A phenylalanine on a short helix sits at the center of this binding site, with a lysine on one side and an extended loop on the other. It belongs to an excisionase family DNA binding domain-containing protein from Campylobacter ureolyticus, and the binder is a nanobody.

Target sequence: MENTITKQTPRMLRASQVAKLYSVSIPTVWRLVASGKLKTIKPTANITLFKADEVDEFFTTDIRTDKKD

Starting nanobody: QVQLVESGGGSVQAGGSLRLSCAASGYTDDIYRVAWFRQAPGKGDERVAVIITGIGITNYADSVKGRFTISQDNAKNTVYLQMNSLKPEDTALYYCASQDVTGGRRTPVNWGQGTQVTVSS

Backbone model:
């Protein structure tokens, strides 16, 4: 059912949700953090979150040019 | 800086195979993306295949699925395109490109110069 935090904030994902969404292992998610490809947000010491739009951009496999558009 | 050099192009009869190489130099980390593009005479560019190196995520154009395979050799910083069951319509200049994505931001694209593939019927 509806989650009030999800309704009122940007989409945020846990590492397990990232892994499930893009069919990668959880260790792979942490490797991407360690290599600087994904950034984390820690609202508390026990909670680590990812911005969904940054995750989606990383896993969009295209090559995009700086030419017009 | 980052440089891409393609090799392995040539002429082959329909039904044949070729393996293209894209040698990358100048990267300092192991996770970036490499794509193969092709440009046939009189047509726009087509992205044929892409790999996110280090983690092995791939994607293919529908026109080449099941016939082409993209892969990598991290020890040599080389990405390969294995092209099987070649058709005359695969005739094109094939070139590789690379780009990094960090924190949702994309670097400028690095382009190779290309290698010609010609498939005769």
């Amino acid at each position: 059912m509806e989650n009030t935090i999800t309704k009122q904030t940007p989409r945020m994902l846990r590492a397990s949700q990232v892994a499930k969404l893009y069919s990668v292992s959880i260790p792979t998610v942490w490797r991407l953090v360690a290599s600087g490809k994904l950034k984390t947000i820690k609202p508390t010491a026990n909670i680590t979150l990812f911005k969904a739009d940054e995750v989606d951009e990383f896993f969009t496999t295209d090559i995009r040019t700086d030419k017009k558009d | 800086q980052v440089q891409l050099v393609e090799s392995g192009g040539g002429s082959v009869q329909a039904g044949g195979s070729l393996r293209l190489s894209c040698a990358a130099s100048g990267y300092t980390d192991d996770i970036y993306r490499v794509a193969w593009f092709r440009q046939a005479p009189g047509k726009g560019d087509e992205r044929v295949a892409v790999i996110i190196t280090g983690i092995g995520i791939t994607n293919y154009a529908d026109s080449v699925k099941g016939r082409f395979t993209i892969s990598q050799d991290n020890a040599k910083n080389t990405v390969y395109l294995q092209m099987n069951s070649l058709k005359p319509e695969d005739t094109a200049l094939y070139y590789c490109a690379s780009q990094d994505v960090t924190g949702g931001r994309r670097t400028p694209v690095n382009w190779g110069q290309g290698t010609q593939v010609t498939v005769s019927s």

Numbering runs sequentially along each chain, with no antibody scheme, making those two target residues F58 and K37. All structures and binding changes here are computed, and none has been checked by experiment. Each variant is built on and compared with the incumbent, the best design so far.

What does R106N+P108E do to CDR3? Binder R106 forms salt bridges with target E57 and D62 and hydrogen bonds to the nearby backbone, while P108 has no steady partner. The variant is predicted to bind more weakly. N106 only grazes the target and E108 finds no lasting contact, so losing the arginine's network is the likely cost.

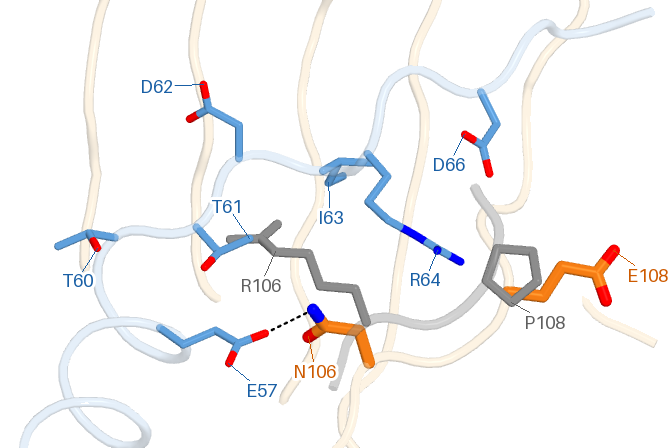
R106N+P108E near target E57, T60 and D62, with old side chains gray, new ones orange and target residues blue. Throughout, dashed lines are the polar contacts of just the one model drawn; the description keeps to bonds found in a majority of the models.

How does I31N+A97G fare? In CDR1, I31 rests against target L32, K37 and F58, while A97 in CDR3 brushes target I63. The pair is predicted to be neutral, and the incumbent stays. N31 still meets target L32 and K37, which may be enough here, and G97 remains marginal.

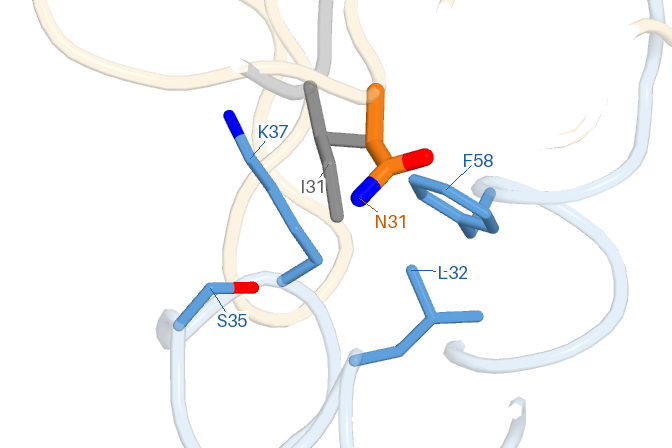
I31N beside target L32, K37 and F58.

What follows from R33S+G104W? R33 in CDR1 hydrogen bonds to the backbone of target F58 and T60 and lies against I63; G104 in CDR3 skims target E54 and E57. These replacements are expected to hurt badly. No reliable complex emerges, so lost hydrogen bonds and crowding by tryptophan are only possible explanations.

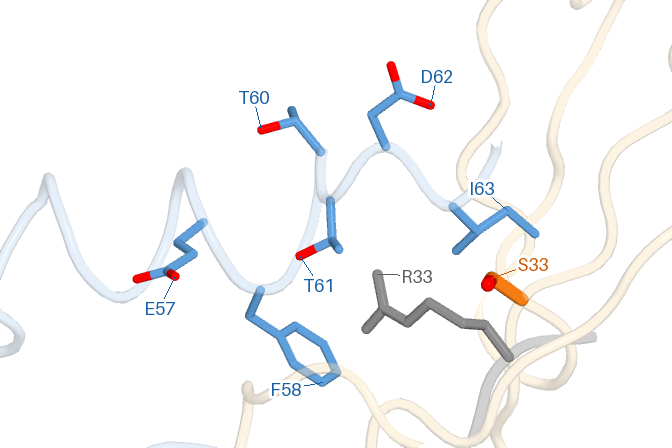
R33S with target F58, T60 and I63.

What about Q99R+V101A in CDR3? Q99 contacts target I63 and bonds to the backbone of R64, and binder V101 leans on target E57 and F58. Weaker binding is predicted. The binder cannot be placed with confidence, leaving no contacts to explain why.

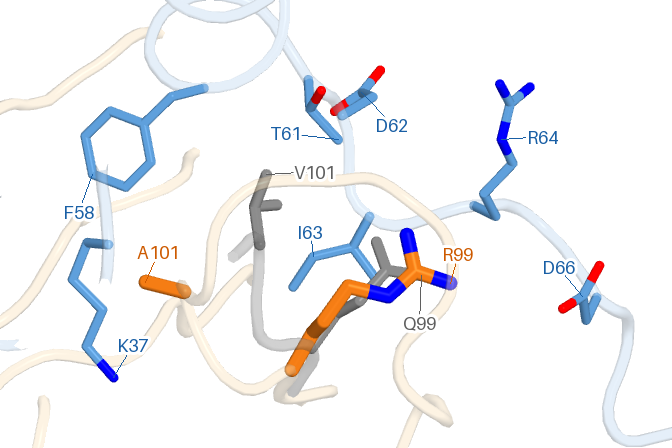
Q99R+V101A near target F58, I63 and R64.

Where does I57L+R106S lead? I57 in CDR2 touches target F59, and binder R106 holds its polar network around target E57. The combination is predicted to be deleterious. L57 keeps target F59 and adds V24, but S106 manages only a hydrogen bond to target E57. Serine probably lacks the reach and charge this acidic patch favors.

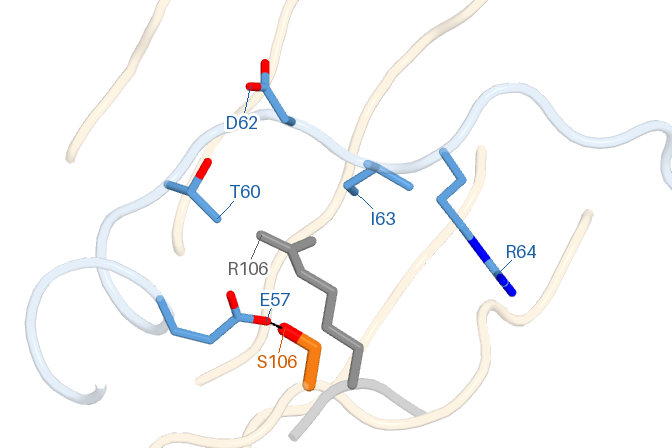
R106S facing target E57, T60 and D62.

How does the interface take R33L+G104M? Binder R33 bonds to the target backbone, and G104 sits lightly by target E54 and E57. This variant is predicted to bind far more weakly, and its modelled position is uncertain. Leucine's side chain cannot donate hydrogen bonds, though replacing the flexible glycine could also matter.

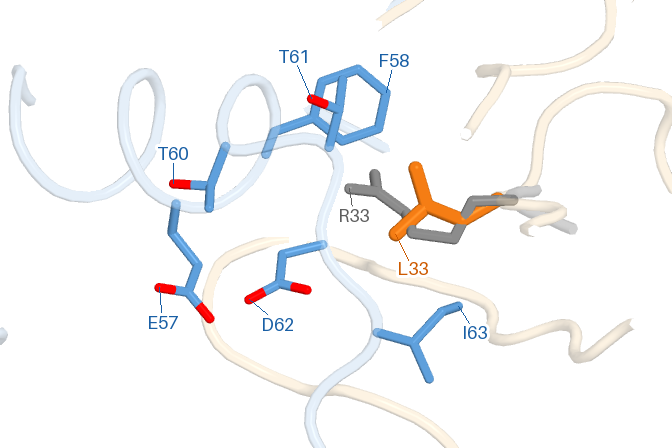
R33L alongside target F58, T60 and I63.

What is the effect of I55F+G103Y? I55 in CDR2 nestles among target T28, L32 and F58, while G103 in CDR3 pairs backbone to backbone with target K37. The change is expected to hurt severely. With no trustworthy structure, one can only suspect that either ring is too bulky.

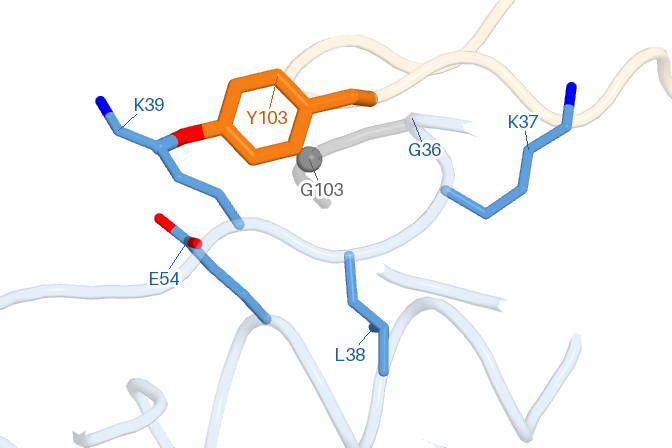
G103Y next to target G36, K37 and K39.

What comes of I57M+T102Y? Binder I57 lies on target F59, and T102 in CDR3 hardly reaches target G36 and K37. The variant is predicted to bind more tightly and becomes the incumbent. M57 retains the F59 contact, while Y102 covers target G36 and K37 and hydrogen bonds to the lysine. Fuller coverage of that loop may explain the gain, although neither replacement is tested alone.

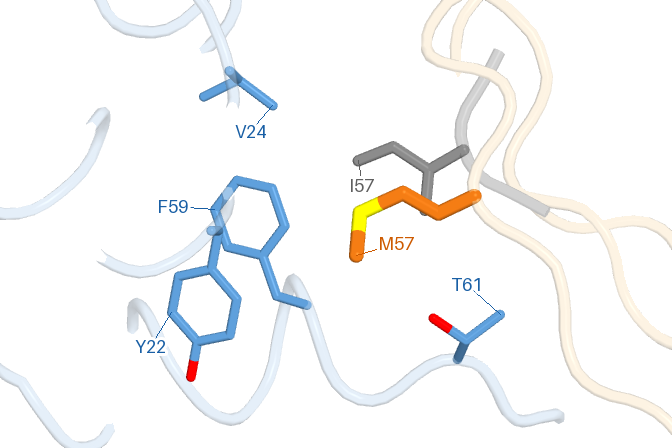
I57M among target Y22, V24 and F59.

How does D29V+I52L compare? D29 in CDR1 makes a salt bridge with target K37, and I52 in CDR2 touches target F58 and T61. The pair is predicted to be deleterious. V29 gives up the bridge, L52 keeps only F58, and binder R106 loses backbone bonds to target E57 and T60. Either replacement could be unsettling the fit.

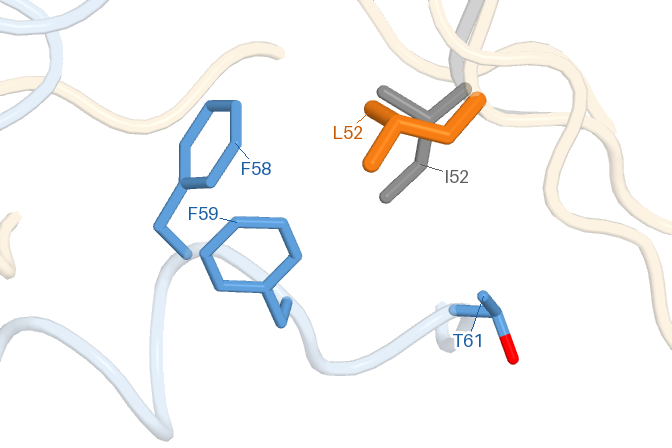
I52L with target F58, F59 and T61.

What happens with Y102T+G104R? Binder Y102 lies across target G36 and K37, whereas G104 makes only glancing contacts. Much weaker binding is predicted. R104 gains a salt bridge to target D53 and meets E54, but T102 scarcely touches the loop. The new charge pair apparently cannot offset losing the ring, the glycine or both.

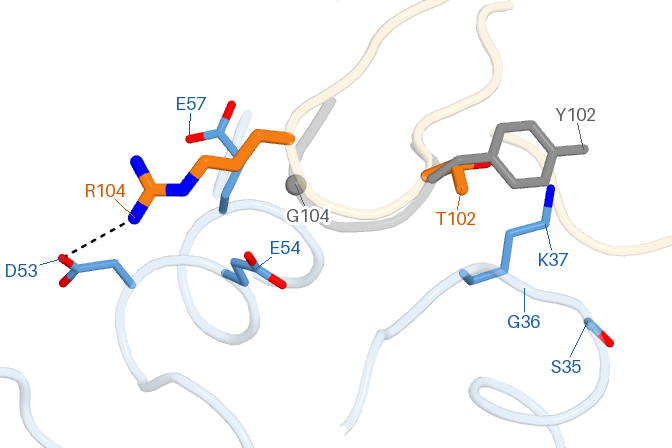
Y102T+G104R near target G36, K37, D53 and E54.

And Y102T+R106P? This replaces both the tyrosine on target G36 and K37 and the arginine bridging to target E57. It is predicted to be strongly deleterious. Both new residues only brush the target, suggesting that CDR3 loses two footholds, and proline may also constrain its shape.

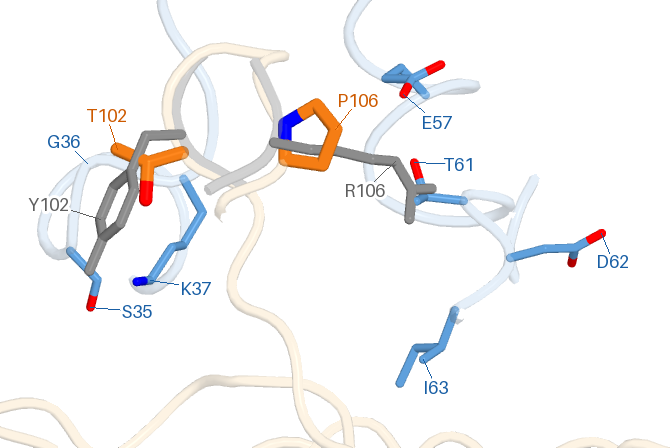
Y102T+R106P beside target G36, K37 and E57.

What does D29I+R33Y do in CDR1? D29 pairs with target K37, and binder R33 bonds to the backbone of target F58, T60 and D62. The replacements are predicted to be beneficial, and both join the incumbent. I29 has no steady contact, while Y33 both presses against target F58 and bonds to its backbone. That dual role plausibly outweighs the lost salt bridge and binder Y102's loosened hold on target K37.

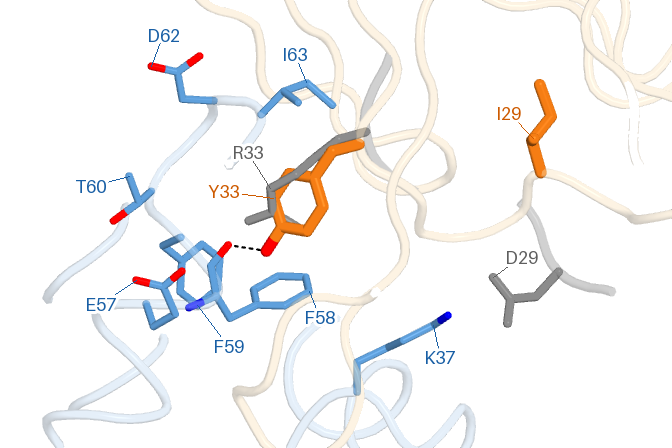
D29I+R33Y with target K37, F58 and T60.

How does restoring two starting residues, Y33R+Y102T, turn out? Binder Y33 engages target F58, and Y102 now only skims target G36 and K37. The variant is predicted to bind more weakly. R33 still engages F58 and T102 stays peripheral, but binder N59 lets go of target T61, so the cost may be indirect.

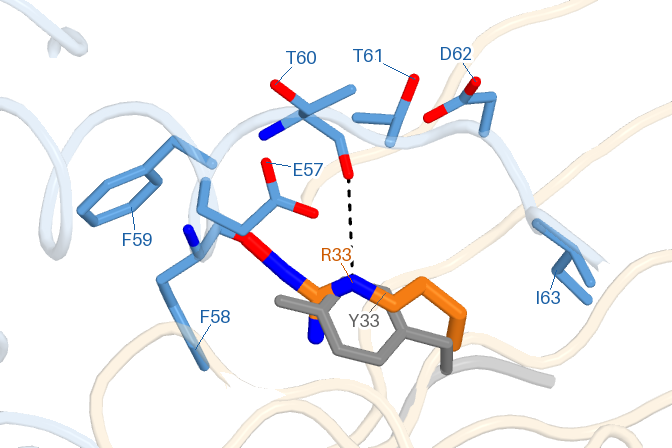
Y33R near target F58, T60 and I63.

What if the pair is Y33R+V101I? Both old residues touch target F58, and V101 also meets target K37. This is expected to hurt considerably. R33 bonds to the backbone of target F58 and D62, and I101 trades target K37 for E57. The salt bridge from framework R47 to target D62 disappears, hinting that the binder sits differently.

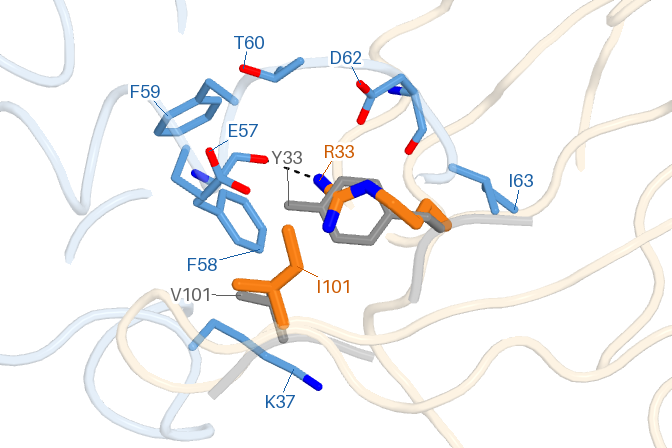
Y33R+V101I around target K37, E57, F58 and D62.

How does the target receive Y32Q+D100R? Y32 in CDR1 grazes target K37, with which D100 in CDR3 forms a salt bridge. The design is predicted to bind much more weakly. Q32 has no stable contact, and R100 puts a positive charge beside the lysine, probably turning attraction into repulsion.

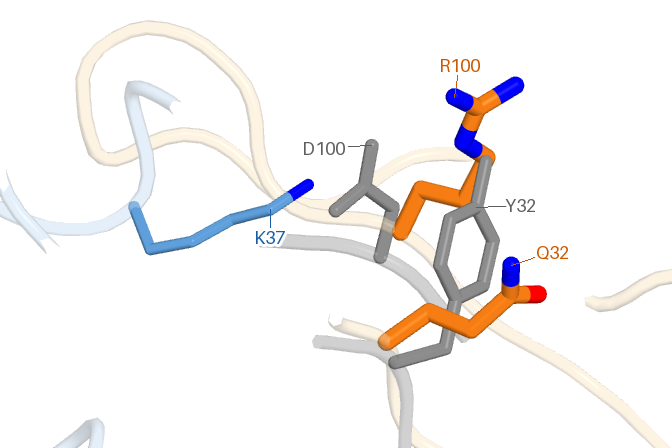
Y32Q+D100R beside target K37.

What does M57Y+V101H bring? Binder M57 rests on target F59, and V101 on target K37 and F58. The prediction is strongly deleterious. Y57 adds target Y22, H101 swaps target K37 for E57, and binder N59 loses its bond to target T61. These modest shifts do not readily explain so large an effect.

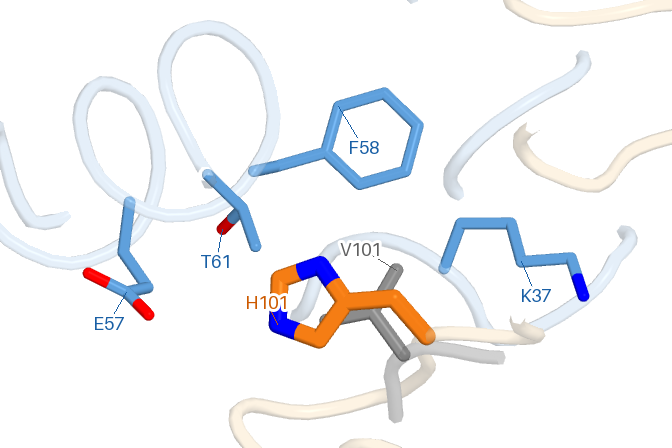
V101H among target K37, E57 and F58.

Where does Y32H+Y33L leave CDR1? Y32 is barely in contact with target K37, while Y33 holds target F58. Far weaker binding is expected. H32 finds no steady partner, and L33 touches target T61 instead of F58. This fits a preference at binder position 33 for a long side chain that donates a hydrogen bond.

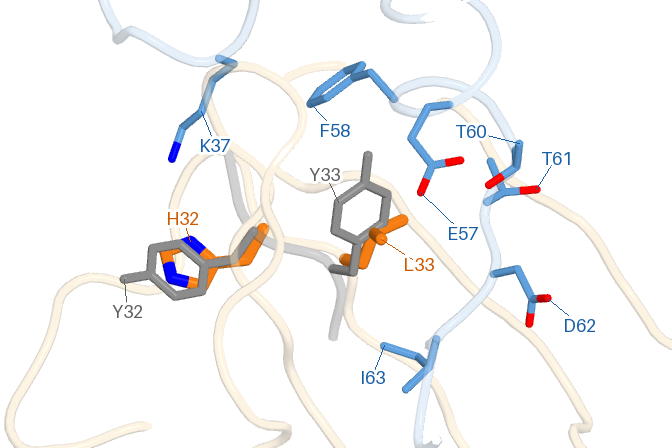
Y32H+Y33L with target K37, F58 and T61.

What results from Y102D+P108G? Binder Y102 lightly touches target G36 and K37, as P108 does target D66. The pair is expected to hurt. D102 just reaches target G36, and G108 has no lasting contact. Such faint contacts explain little, though glycine might make CDR3 floppier.

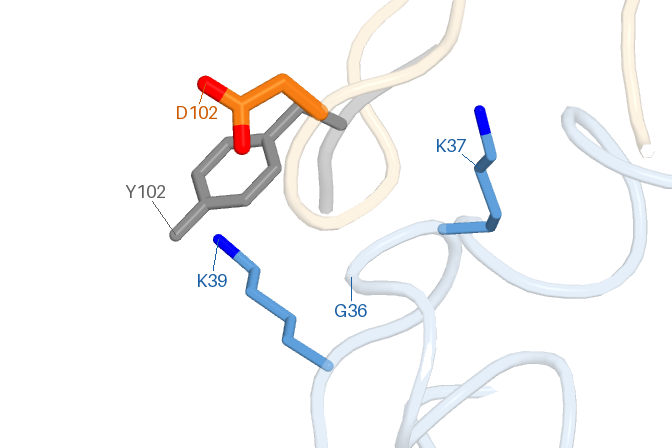
Y102D near target G36, K37 and K39.

The best design overall carries D29I+R33Y+I57M+T102Y. It is predicted to bind far more tightly than the start, with moderate confidence in the modelled interface.

Final nanobody: QVQLVESGGGSVQAGGSLRLSCAASGYTIDIYYVAWFRQAPGKGDERVAVIITGIGMTNYADSVKGRFTISQDNAKNTVYLQMNSLKPEDTALYYCASQDVYGGRRTPVNWGQGTQVTVSS

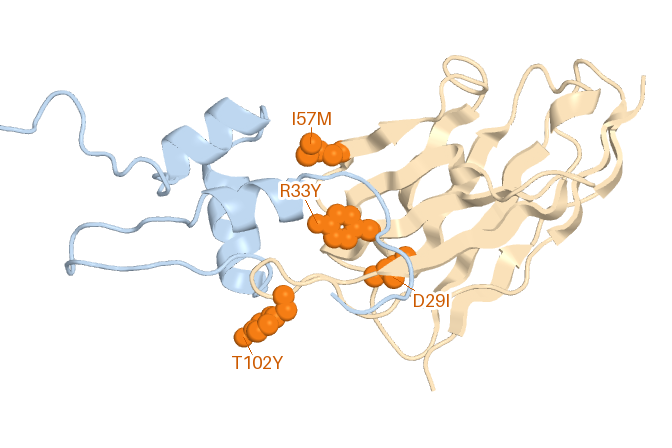
The final complex, with the target pale blue, the binder pale orange and the side chains of D29I+R33Y+I57M+T102Y as orange spheres.

The predictions favor a binder that surrounds target F58 with nonpolar surface and hydrogen bonds to the neighboring backbone. Tyrosine at binder position 33 does both, supported by I31, I55 and a compact V101, while M57 covers target F59. Binder F37, Q99 and V109 enclose target I63. Complementary charges border these patches: binder D100 for target K37, R106 for target E57 and R47 for target D62. In CDR3, the favored pattern is tyrosine at 102 followed by two glycines, whose backbones pair with the target's K37 loop.

Because replacements come in pairs, individual preferences remain inferences. Even so, the predictions argue against serine or leucine at binder position 33, positive charge at 100, bulky residues at 103 or 104, and short, uncharged substitutes for R106.